# Designing a helical minibinder against a membrane-associated phospholipid phosphatase

The starting design is an 85-residue minibinder that lays its first and third helices against helices of its target, a membrane-associated phospholipid phosphatase.

Starting design: DMKEIEKLISKAIKLMKKGMKLVAKGPSGDPKENHKNYTKLLKEHKKLLKEYKKEAKKNGMSKPLMALIAFNMINILIYKAMIAQ

Target: MKKIILLAFLQLTFFSAVAQNSIVKDSTVMDSVKNTKFSYKQLIIPTVLIGYGFWGIESGQIKSFNSQIRDEITENIDNKVSIDDFSRYVPAVSVYALNAFGVKGKNNMRDRSVILATSTIITVVTVFGLKSITNVERPDGTSNDSFPSGHTAIAFAGAEFMYQEYKDKSIWYGVAGYAIAAGTGIFRMYNNRHWLTDVALGAGIGILATKTAYWMNPYITRKLFGEKQTKSTSFIAPSYNGRQFLICYSKTF

Predicted starting complex, target first:
Amino acid sequence: MKKIILLAFLQLTFFSAVAQNSIVKDSTVMDSVKNTKFSYKQLIIPTVLIGYGFWGIESGQIKSFNSQIRDEITENIDNKVSIDDFSRYVPAVSVYALNAFGVKGKNNMRDRSVILATSTIITVVTVFGLKSITNVERPDGTSNDSFPSGHTAIAFAGAEFMYQEYKDKSIWYGVAGYAIAAGTGIFRMYNNRHWLTDVALGAGIGILATKTAYWMNPYITRKLFGEKQTKSTSFIAPSYNGRQFLICYSKTF
Amino acid sequence: DMKEIEKLISKAIKLMKKGMKLVAKGPSGDPKENHKNYTKLLKEHKKLLKEYKKEAKKNGMSKPLMALIAFNMINILIYKAMIAQ
């Protein structure tokens, strides 16, 4: 048991190290070096969340605090609310909605979809792996797969995705995404499905999964699509609504 | 069964510590040496994956073993990405 927890902690720390390893030793990429300074500060919050979550597996004080928080939240509310089943997706979907309304993010449709898919895979695999080895009982007693919260992880992965796509336009996109993700985690505790430490680790996993996905994206898109300078083009998207309508396009890339 | 899984976890911990050390040094290190070291780590992770599959075939798939395989597969992908850089 202790060795399994150490392995999981090392795995998440490895994701953090990979996210930091975005510095390219190339004199032509000075902007990447500048952005790395701010990357270290961005890793403080997920590291604290992950550290708190894992510390809570063994700490009687943190377990007692979890029970106090659970008792306080559930004492005043009797009925489950399913809003968190949907709110976990809102930050990620908002990126697509904003782009559709003309508020363009950092990446085009193809690349941001690859990033989101990569982040989701890392999030789901990591959450499933931890649930499979930690065996933490849920507050409602229904199962032993409490640690960590999957809803929270998906919500925070989406919030970080929204932040990364819009941070150069406005901080408020990221703030809104994280507020919704935090609310999703709170509703998991309100529904008596997760402890505070489950929510904390879920948030940390989601944030790191998305940061890793951004780091991996150039490699993944190169493997999926090859070189961009092929003869093919995506010049014109045909407009079609129950009738056939042909649009001529020029083939140049 | 539990003893065999614990041995595999210990091997995974060793390999994770080795990889952590190399990734942390990577930005300040020689790119050619980094490529060589990441290739070696990729091979070690592939070898460890074979050991996990052998244990699954011999004693069946357990929850800890599923987690070991899942984490190892992600790590293989990360090292492939590092090598491609």
């Amino acid at each position: 048991m202790k060795k399994i927890i150490l392995l999981a902690f090392l795995q998440l720390t490895f994701f953090s190290a990979v996210a930091q390893n975005s510095i390219v030793k190339d004199s032509t990429v000075m902007d990447s070096v500048k952005n790395t300074k701010f990357s270290y500060k961005q890793l403080i919050i997920p590291t604290v969340l992950i550290g708190y979550g894992f510390w809570g597996i063994e700490s009687g004080q943190i377990k007692s605090f979890n029970s106090q928080i659970r008792d306080e939240i559930t004492e005043n509310i009797d009925n489950k609310v399913s809003i968190d089943d949907f709110s976990r997706y809102v930050p990620a979907v908002s990126v697509y909605a904003l782009n559709a309304f003309g508020v363009k993010g950092k990446n085009n449709m193809r690349d941001r979809s690859v990033i989101l898919a990569t982040s989701t895979i890392i999030t789901v695999v990591t959450v499933f792996g931890l649930k499979s080895i930690t065996n933490v009982e849920r507050p409602d007693g229904t199962s032993n797969d409490s640690f960590p919260s999957g809803h929270t992880a998906i919500a925070f992965a989406g919030a970080e995705f929204m932040y990364q796509e819009y941070k150069d336009k406005s901080i408020w996109y990221g703030v809104a995404g994280y507020a919704i993700a935090a609310g999703t985690g709170i509703f998991r505790m309100y529904n008596n499905r997760h402890w505070l430490t489950d929510v904390a680790l879920g948030a940390g996993i989601g944030i790191l999964a998305t940061k890793t996905a951004y780091w991996m994206n150039p490699y993944i898109t190169r493997k999926l699509f090859g070189e961009k300078q092929t003869k093919s083009t995506s010049f014109i998207a045909p407009s079609y609504n129950g009738r056939q309508f042909l649009i001529c396009y020029s083939k140049t890339f | 069964d539990m003893k065999e899984i614990e041995k595999l976890i210990s091997k995974a911990i060793k390999l994770m510590k080795k990889g952590m050390k190399l990734v942390a040094k990577g930005p300040s290190g020689d790119p050619k040496e980094n490529h060589k070291n990441y290739t070696k780590l990729l091979k070690e992770h592939k070898k460890l994956l074979k050991e996990y599959k052998k244990e699954a075939k011999k004693n069946g798939m357990s929850k800890p073993l599923m987690a070991l395989i899942a984490f190892n597969m992600i790590n293989i992908l990360i090292y492939k990405a590092m090598i491609a850089q």

Along binder helix 1, Ile9, Ile13, Met16 and Val23 follow the target's N-terminal helix from Lys3 past Leu7 and Leu10 to Phe14. On binder helix 3, Phe71 and Ile74 reach target Thr126 and Val125, Asn75 hydrogen-bonds to target Gln11, and the closing turns rest against target Trp215 and Tyr219.

All structures and binding outcomes here are computed, not measured. Each trial alters the working design, meaning the best one so far.

## Phenylalanine 71 to tyrosine

Binder Phe71 rests against target Gln11 and Thr126. How does changing it to tyrosine affect binding?

Predicted binding erodes, and the substitution is dropped. Tyr71 touches the same residues without gaining a hydrogen bond to the target, so its hydroxyl may be giving up water for nothing in return.

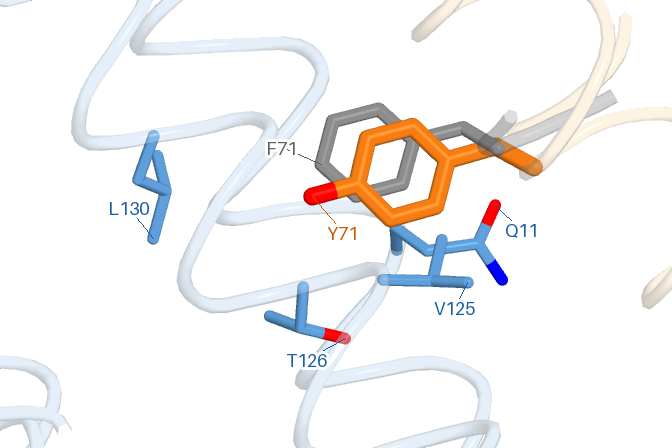
Phenylalanine 71 to tyrosine, with the old side chain gray, the new one orange, and target Gln11, Val125, Thr126 and Leu130 blue. Throughout, dashed lines are the polar contacts of just the one model drawn; some don't hold up in repeat predictions, and the text doesn't count them.

## Alanine 12 to leucine and alanine 81 to leucine

Binder Ala12 touches target Leu7, while Ala81 sits against target Trp215 and Tyr219. Would leucine at both be a step backward?

Yes, predicted binding worsens greatly, and both alanines stay. The binder can no longer be placed reliably on the target. Crowding is plausible, though either leucine could be responsible.

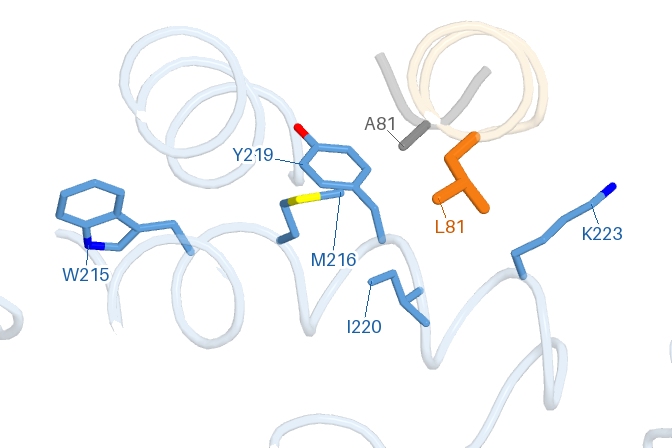
Alanine 81 to leucine, near target Trp215, Met216 and Tyr219.

## Lysine 80 to glutamate

Binder Lys80 only grazes target Tyr219. Is a glutamate variant expected to keep, gain or lose binding?

It is likely to keep it, and the working design stands. Glu80 lies against target Tyr219, hydrogen-bonds to it and forms a salt bridge with target Lys223. The cost of stripping water from the charges may offset these gains.

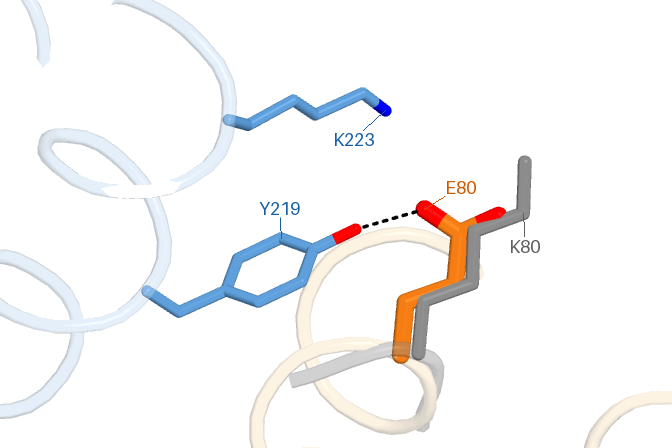
Lysine 80 to glutamate, beside target Tyr219 and Lys223.

## Methionine 20 to leucine and alanine 84 to valine

Binder Met20 contacts target Thr13, and Ala84 contacts target Tyr219. Is this variant a stronger binder than the working design?

No, it is computed to be equivalent and is set aside. Both new side chains keep the old partners, while binder Ile78 trades target Val18 for Met216. Similar nonpolar contacts seem to replace one another.

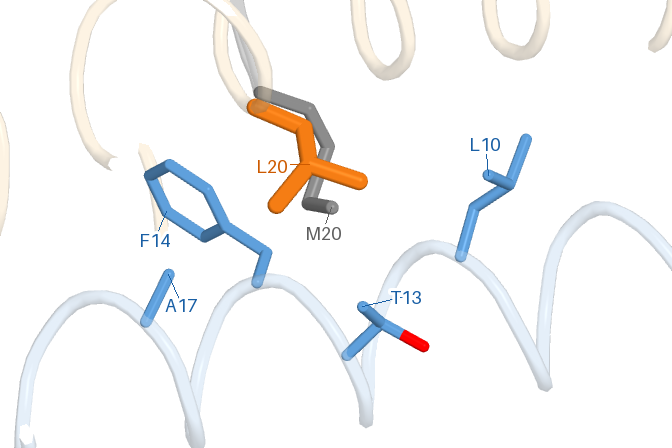
Methionine 20 to leucine, with target Leu10, Thr13, Phe14 and Ala17.

## Methionine 16 to tyrosine

Binder Met16 lies against target Leu10, Gln11 and Phe14. Should we expect tyrosine to boost binding?

No, expect little change, so methionine stays. Tyr16 reaches target Leu7 and hydrogen-bonds to Gln11 but leaves Phe14, perhaps an even exchange.

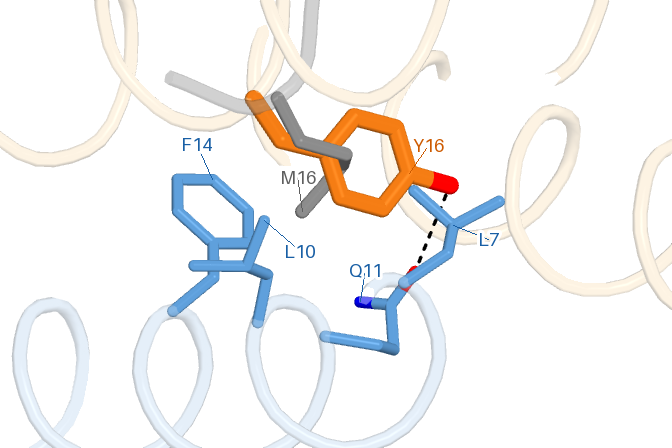
Methionine 16 to tyrosine, with target Leu7, Leu10, Gln11 and Phe14.

## Methionine 82 to phenylalanine

Binder Met82 leans on target Trp215. What does phenylalanine here do to binding?

It boosts predicted binding and enters the working design. Phe82 keeps target Trp215 and also reaches Val18 and Asn21. A rigid aromatic ring probably fits beside the tryptophan better than flexible methionine does.

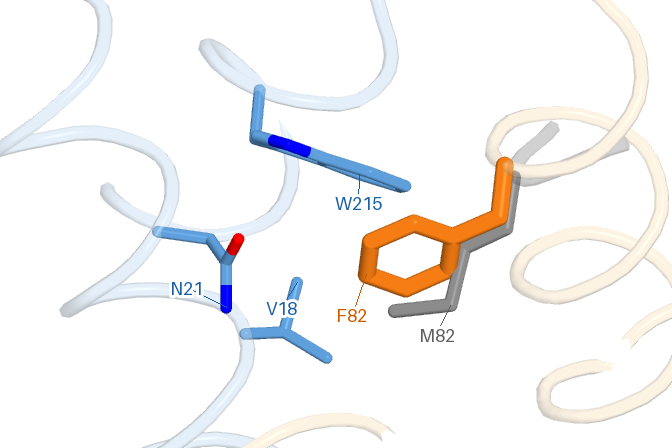
Methionine 82 to phenylalanine, with target Val18, Asn21 and Trp215.

## Alanine 12 to glycine and lysine 80 to glutamate

Binder Ala12 touches target Leu7, and Lys80 now rests on target Tyr219. Would this pair set the binder back?

No, it is a predicted step forward, and both substitutions are kept. Glu80 again hydrogen-bonds to target Tyr219 and pairs with Lys223. Gly12 hardly reaches target Leu7, but binder Leu68 now meets target Ile4. Glutamate alone made no clear difference earlier, so glycine may let the helices settle closer, although the presence of Phe82 clouds that comparison.

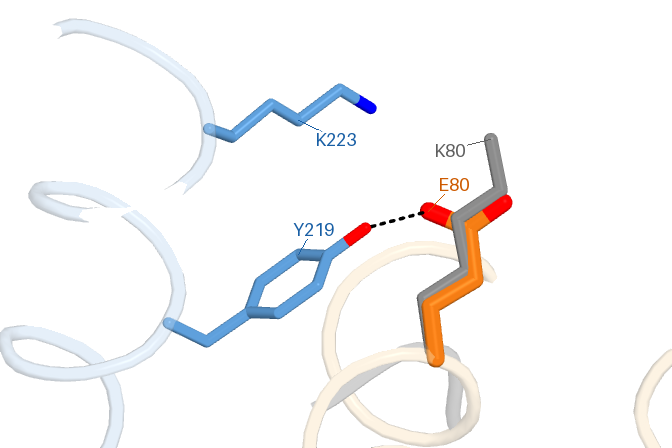
Lysine 80 to glutamate, with target Tyr219 and Lys223.

## Glutamate 6 to aspartate

Binder Glu6 now only brushes target Lys3. Is aspartate likely to preserve, improve or weaken binding?

It is predicted to preserve it, and Glu6 remains. Asp6 sits against target Lys3 and forms a salt bridge, but a charge pair at the edge of the interface may be worth little in competition with water.

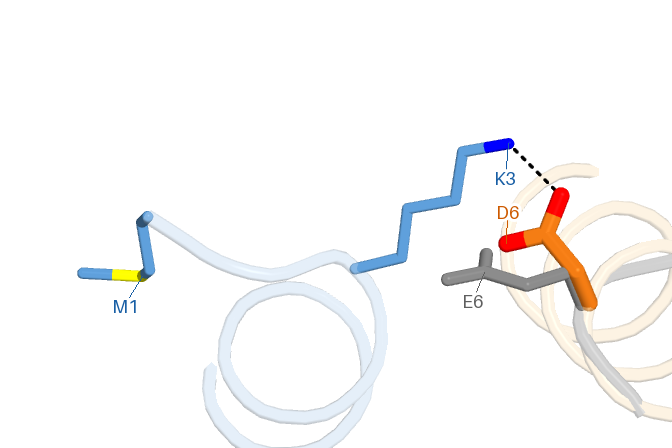
Glutamate 6 to aspartate, near target Met1 and Lys3.

## Methionine 16 to glutamine and tyrosine 52 to tryptophan

Binder Met16 contacts target Leu10, Gln11 and Phe14, while Tyr52, on helix 2, skims target Leu7. Does this variant bind more strongly than the working design?

Yes, it is modelled as stronger, and both substitutions carry forward. Gln16 retains only target Leu10, Trp52 has no consistent target partner, and binder Met20 loses a contact with target Phe14. These contacts do not explain the gain, and neither substitution can be credited alone.

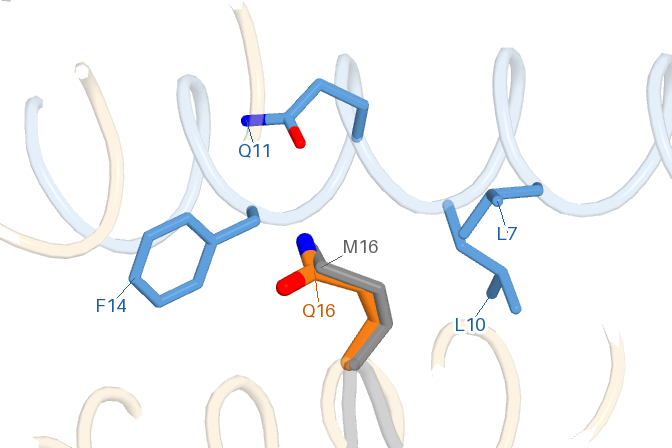
Methionine 16 to glutamine, with target Leu7, Leu10, Gln11 and Phe14.

## Valine 23 to proline and alanine 84 to glutamate

Binder Val23 nestles against target Phe14, Ala17 and Val18, and Ala84 touches target Tyr219. Should we expect a boost from this pair?

No, expect a steep decline, and neither is kept. Pro23 loses target Val18, while Glu84 adds a salt bridge to target Arg222. Proline cannot donate a backbone hydrogen bond and may distort helix 1, though the glutamate could share the blame.

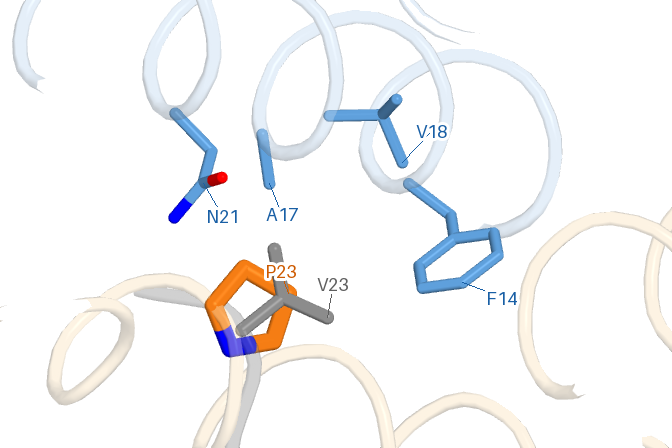
Valine 23 to proline, with target Phe14, Ala17, Val18 and Asn21.

## Isoleucine 13 to serine and phenylalanine 71 to serine

Binder Ile13 contacts target Lys3, Leu6, Leu7 and Leu10, and Phe71 contacts target Gln11, Val125 and Thr126. How do serines at both positions change binding?

They leave predicted binding about as it is and are not adopted. Ser13 makes only glancing contact, while Ser71 and binder Gln16 hydrogen-bond to target Gln11. New polar bonds may compensate for lost packing, or these large side chains may matter less than their contacts suggest.

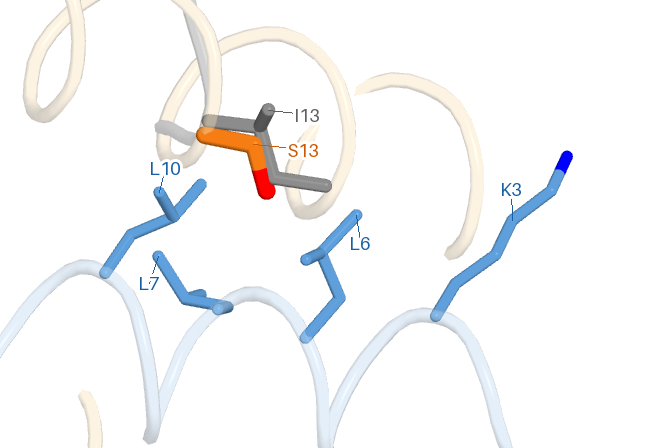
Isoleucine 13 to serine, with target Lys3, Leu6, Leu7 and Leu10.

## Isoleucine 13 to valine and glycine 19 to alanine

Binder Ile13 spans the target's helix from Lys3 to Leu10, and Gly19 just reaches target Phe14. Would these substitutions be a step backward?

Yes, a large one in the prediction, and both are discarded. Val13 loses target Lys3, Ala19 presses on target Phe14, and binder Ile9 leaves target Leu7. Since position 13 tolerated serine in the previous pair, the likelier cause is the added methyl at 19 wedging the helices apart.

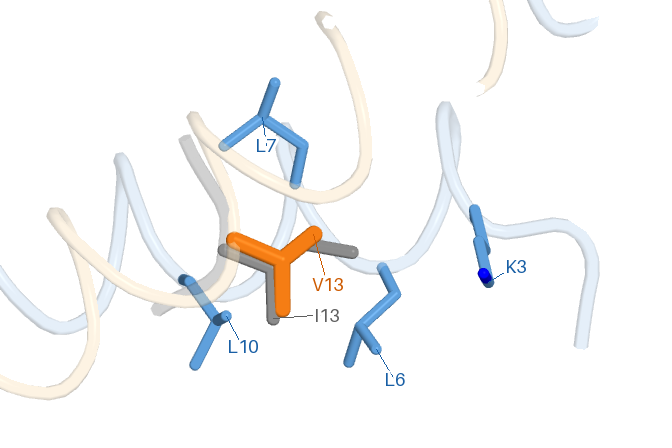
Isoleucine 13 to valine, with target Lys3, Leu6, Leu7 and Leu10.

## Isoleucine 9 to valine and phenylalanine 82 to asparagine

Binder Ile9 touches target Lys3, Ile4 and Leu7, and Phe82 now rests on target Trp215 alone. Is this variant expected to keep, gain or lose binding?

It is likely to lose binding, so the working design stands. Both smaller residues keep their partners, but binder Leu68 loses target Ile4. Asparagine probably covers the tryptophan less well than a ring does, although valine may contribute to the loss.

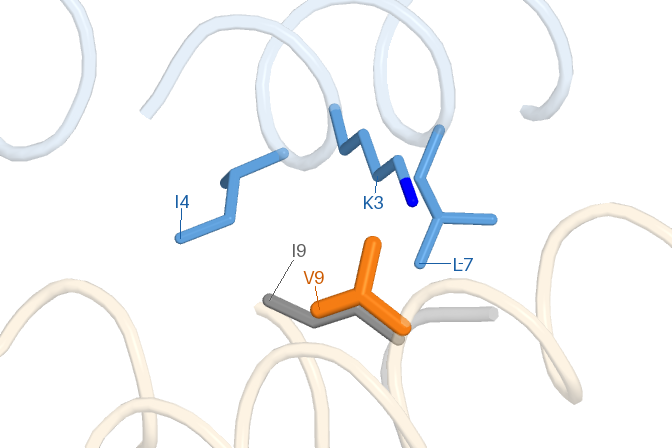
Isoleucine 9 to valine, with target Lys3, Ile4 and Leu7.

## Glycine 19 to tryptophan

Binder Gly19 makes only faint contact with target Phe14. Is a tryptophan variant stronger than the working design?

No, it is predicted to be far weaker, and glycine stays. Trp19 meets target Phe14, but helix 1 rearranges its contacts: binder Ile9, Ile13 and Met20 lose target Leu7, Leu10 and Thr13, respectively. Together with the alanine result, this suggests that Phe14 needs the room glycine leaves.

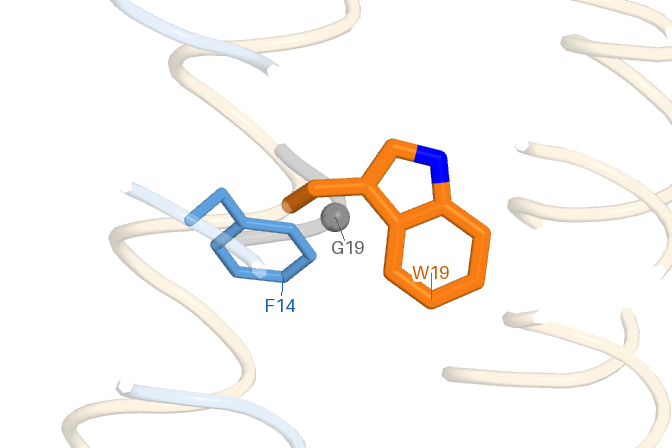
Glycine 19 to tryptophan, beside target Phe14.

## Phenylalanine 71 to asparagine

Binder Phe71 lies against target Gln11, Val125 and Thr126. Should we expect asparagine to boost binding?

No, expect no real change, and Phe71 is retained. Asn71 touches only target Gln11, which gains a hydrogen bond from binder Gln16. As with serine, the ring appears dispensable, so tyrosine's difficulty may lie in its extra length more than its polarity.

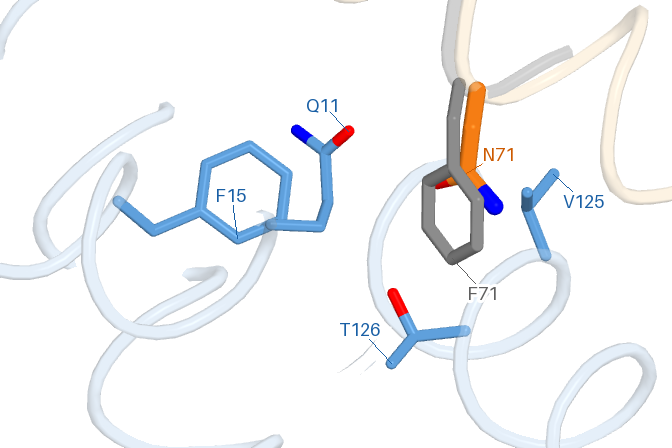
Phenylalanine 71 to asparagine, with target Gln11, Phe15, Val125 and Thr126.

## Alanine 81 to glutamine

Binder Ala81 tucks against target Trp215 and Tyr219. How does glutamine change binding?

It sharply erodes predicted binding and is rejected. Gln81 keeps both partners and even hydrogen-bonds to the backbone of target Tyr219. The contacts alone do not explain the loss, but this and the earlier leucine pair suggest a site too tight for larger side chains.

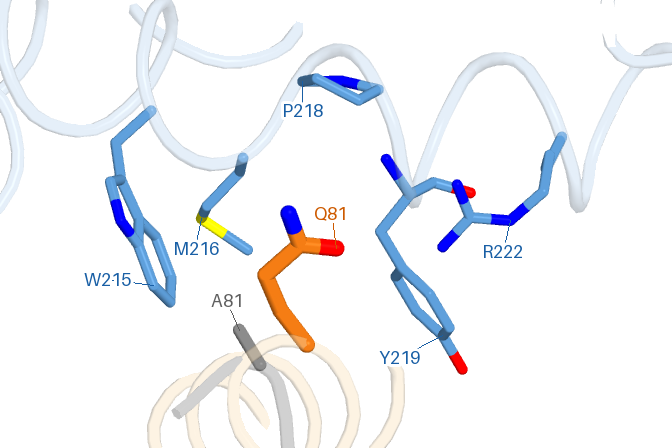
Alanine 81 to glutamine, near target Trp215, Pro218 and Tyr219.

## Leucine 77 to phenylalanine and phenylalanine 82 to arginine

Binder Leu77 lightly brushes target Met216, Tyr219 and Lys223, while Phe82 contacts target Trp215. Would this pair be a step backward?

Yes, predicted binding worsens greatly, and neither is adopted. Phe77 settles against target Met216, Tyr219 and Ile220, and Arg82 hydrogen-bonds to target Asn21 while keeping Trp215. Partly burying a charge at 82 or adding bulk at 77 could outweigh these contacts, but the trial cannot separate the two.

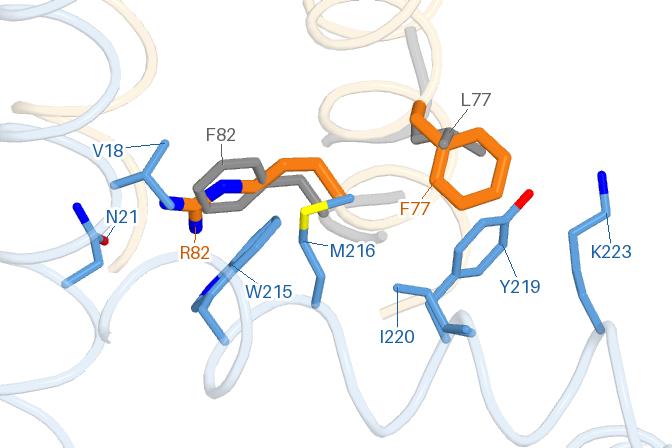
Leucine 77 to phenylalanine and phenylalanine 82 to arginine, near target Asn21, Trp215, Met216, Tyr219 and Ile220.

## The resulting design

The best design combines alanine 12 to glycine, methionine 16 to glutamine, tyrosine 52 to tryptophan, lysine 80 to glutamate and methionine 82 to phenylalanine. Its predicted binding is far better than the starting design's, and its interface is modelled with confidence.

Final design: DMKEIEKLISKGIKLQKKGMKLVAKGPSGDPKENHKNYTKLLKEHKKLLKEWKKEAKKNGMSKPLMALIAFNMINILIYEAFIAQ

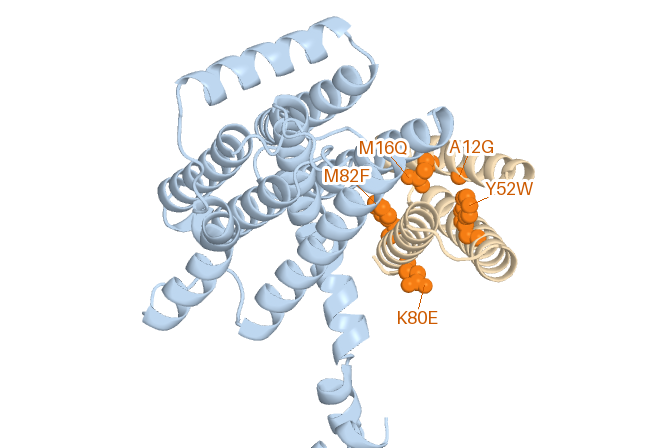
The whole final complex, with the target pale blue, the binder pale orange and the side chains that differ from the start as orange spheres.

## What this target wants from a binder

The predictions favor a largely nonpolar face built from two helices. On helix 1, binder Ile9, Ile13 and Val23 follow the target's N-terminal helix. On helix 3, Ile74 and Ile78 join that helix to the target's patches around Val125 and Trp215, and Asn75 hydrogen-bonds to target Gln11. These helix 3 positions are never varied, so their importance is inferred from contacts.

The clearest predicted preferences lie beside the target's aromatic rings: glycine at binder position 19 facing Phe14, alanine at 81 against Trp215 and Tyr219, and phenylalanine at 82 against Trp215. Binder Glu80, which complements target Tyr219 and Lys223, is favored in company with Gly12, and Gln16 and Trp52 are likewise supported only as a pair. Position 71 accepts phenylalanine or a smaller polar residue.

The predictions argue against larger side chains at 19 and 81 and against tyrosine at 71. Less certainly, because they come from paired substitutions, they also disfavor proline at 23 and polar or charged residues at 82. An added hydrogen bond or salt bridge does not by itself promise better predicted binding, and a close, uncrowded fit appears to matter more.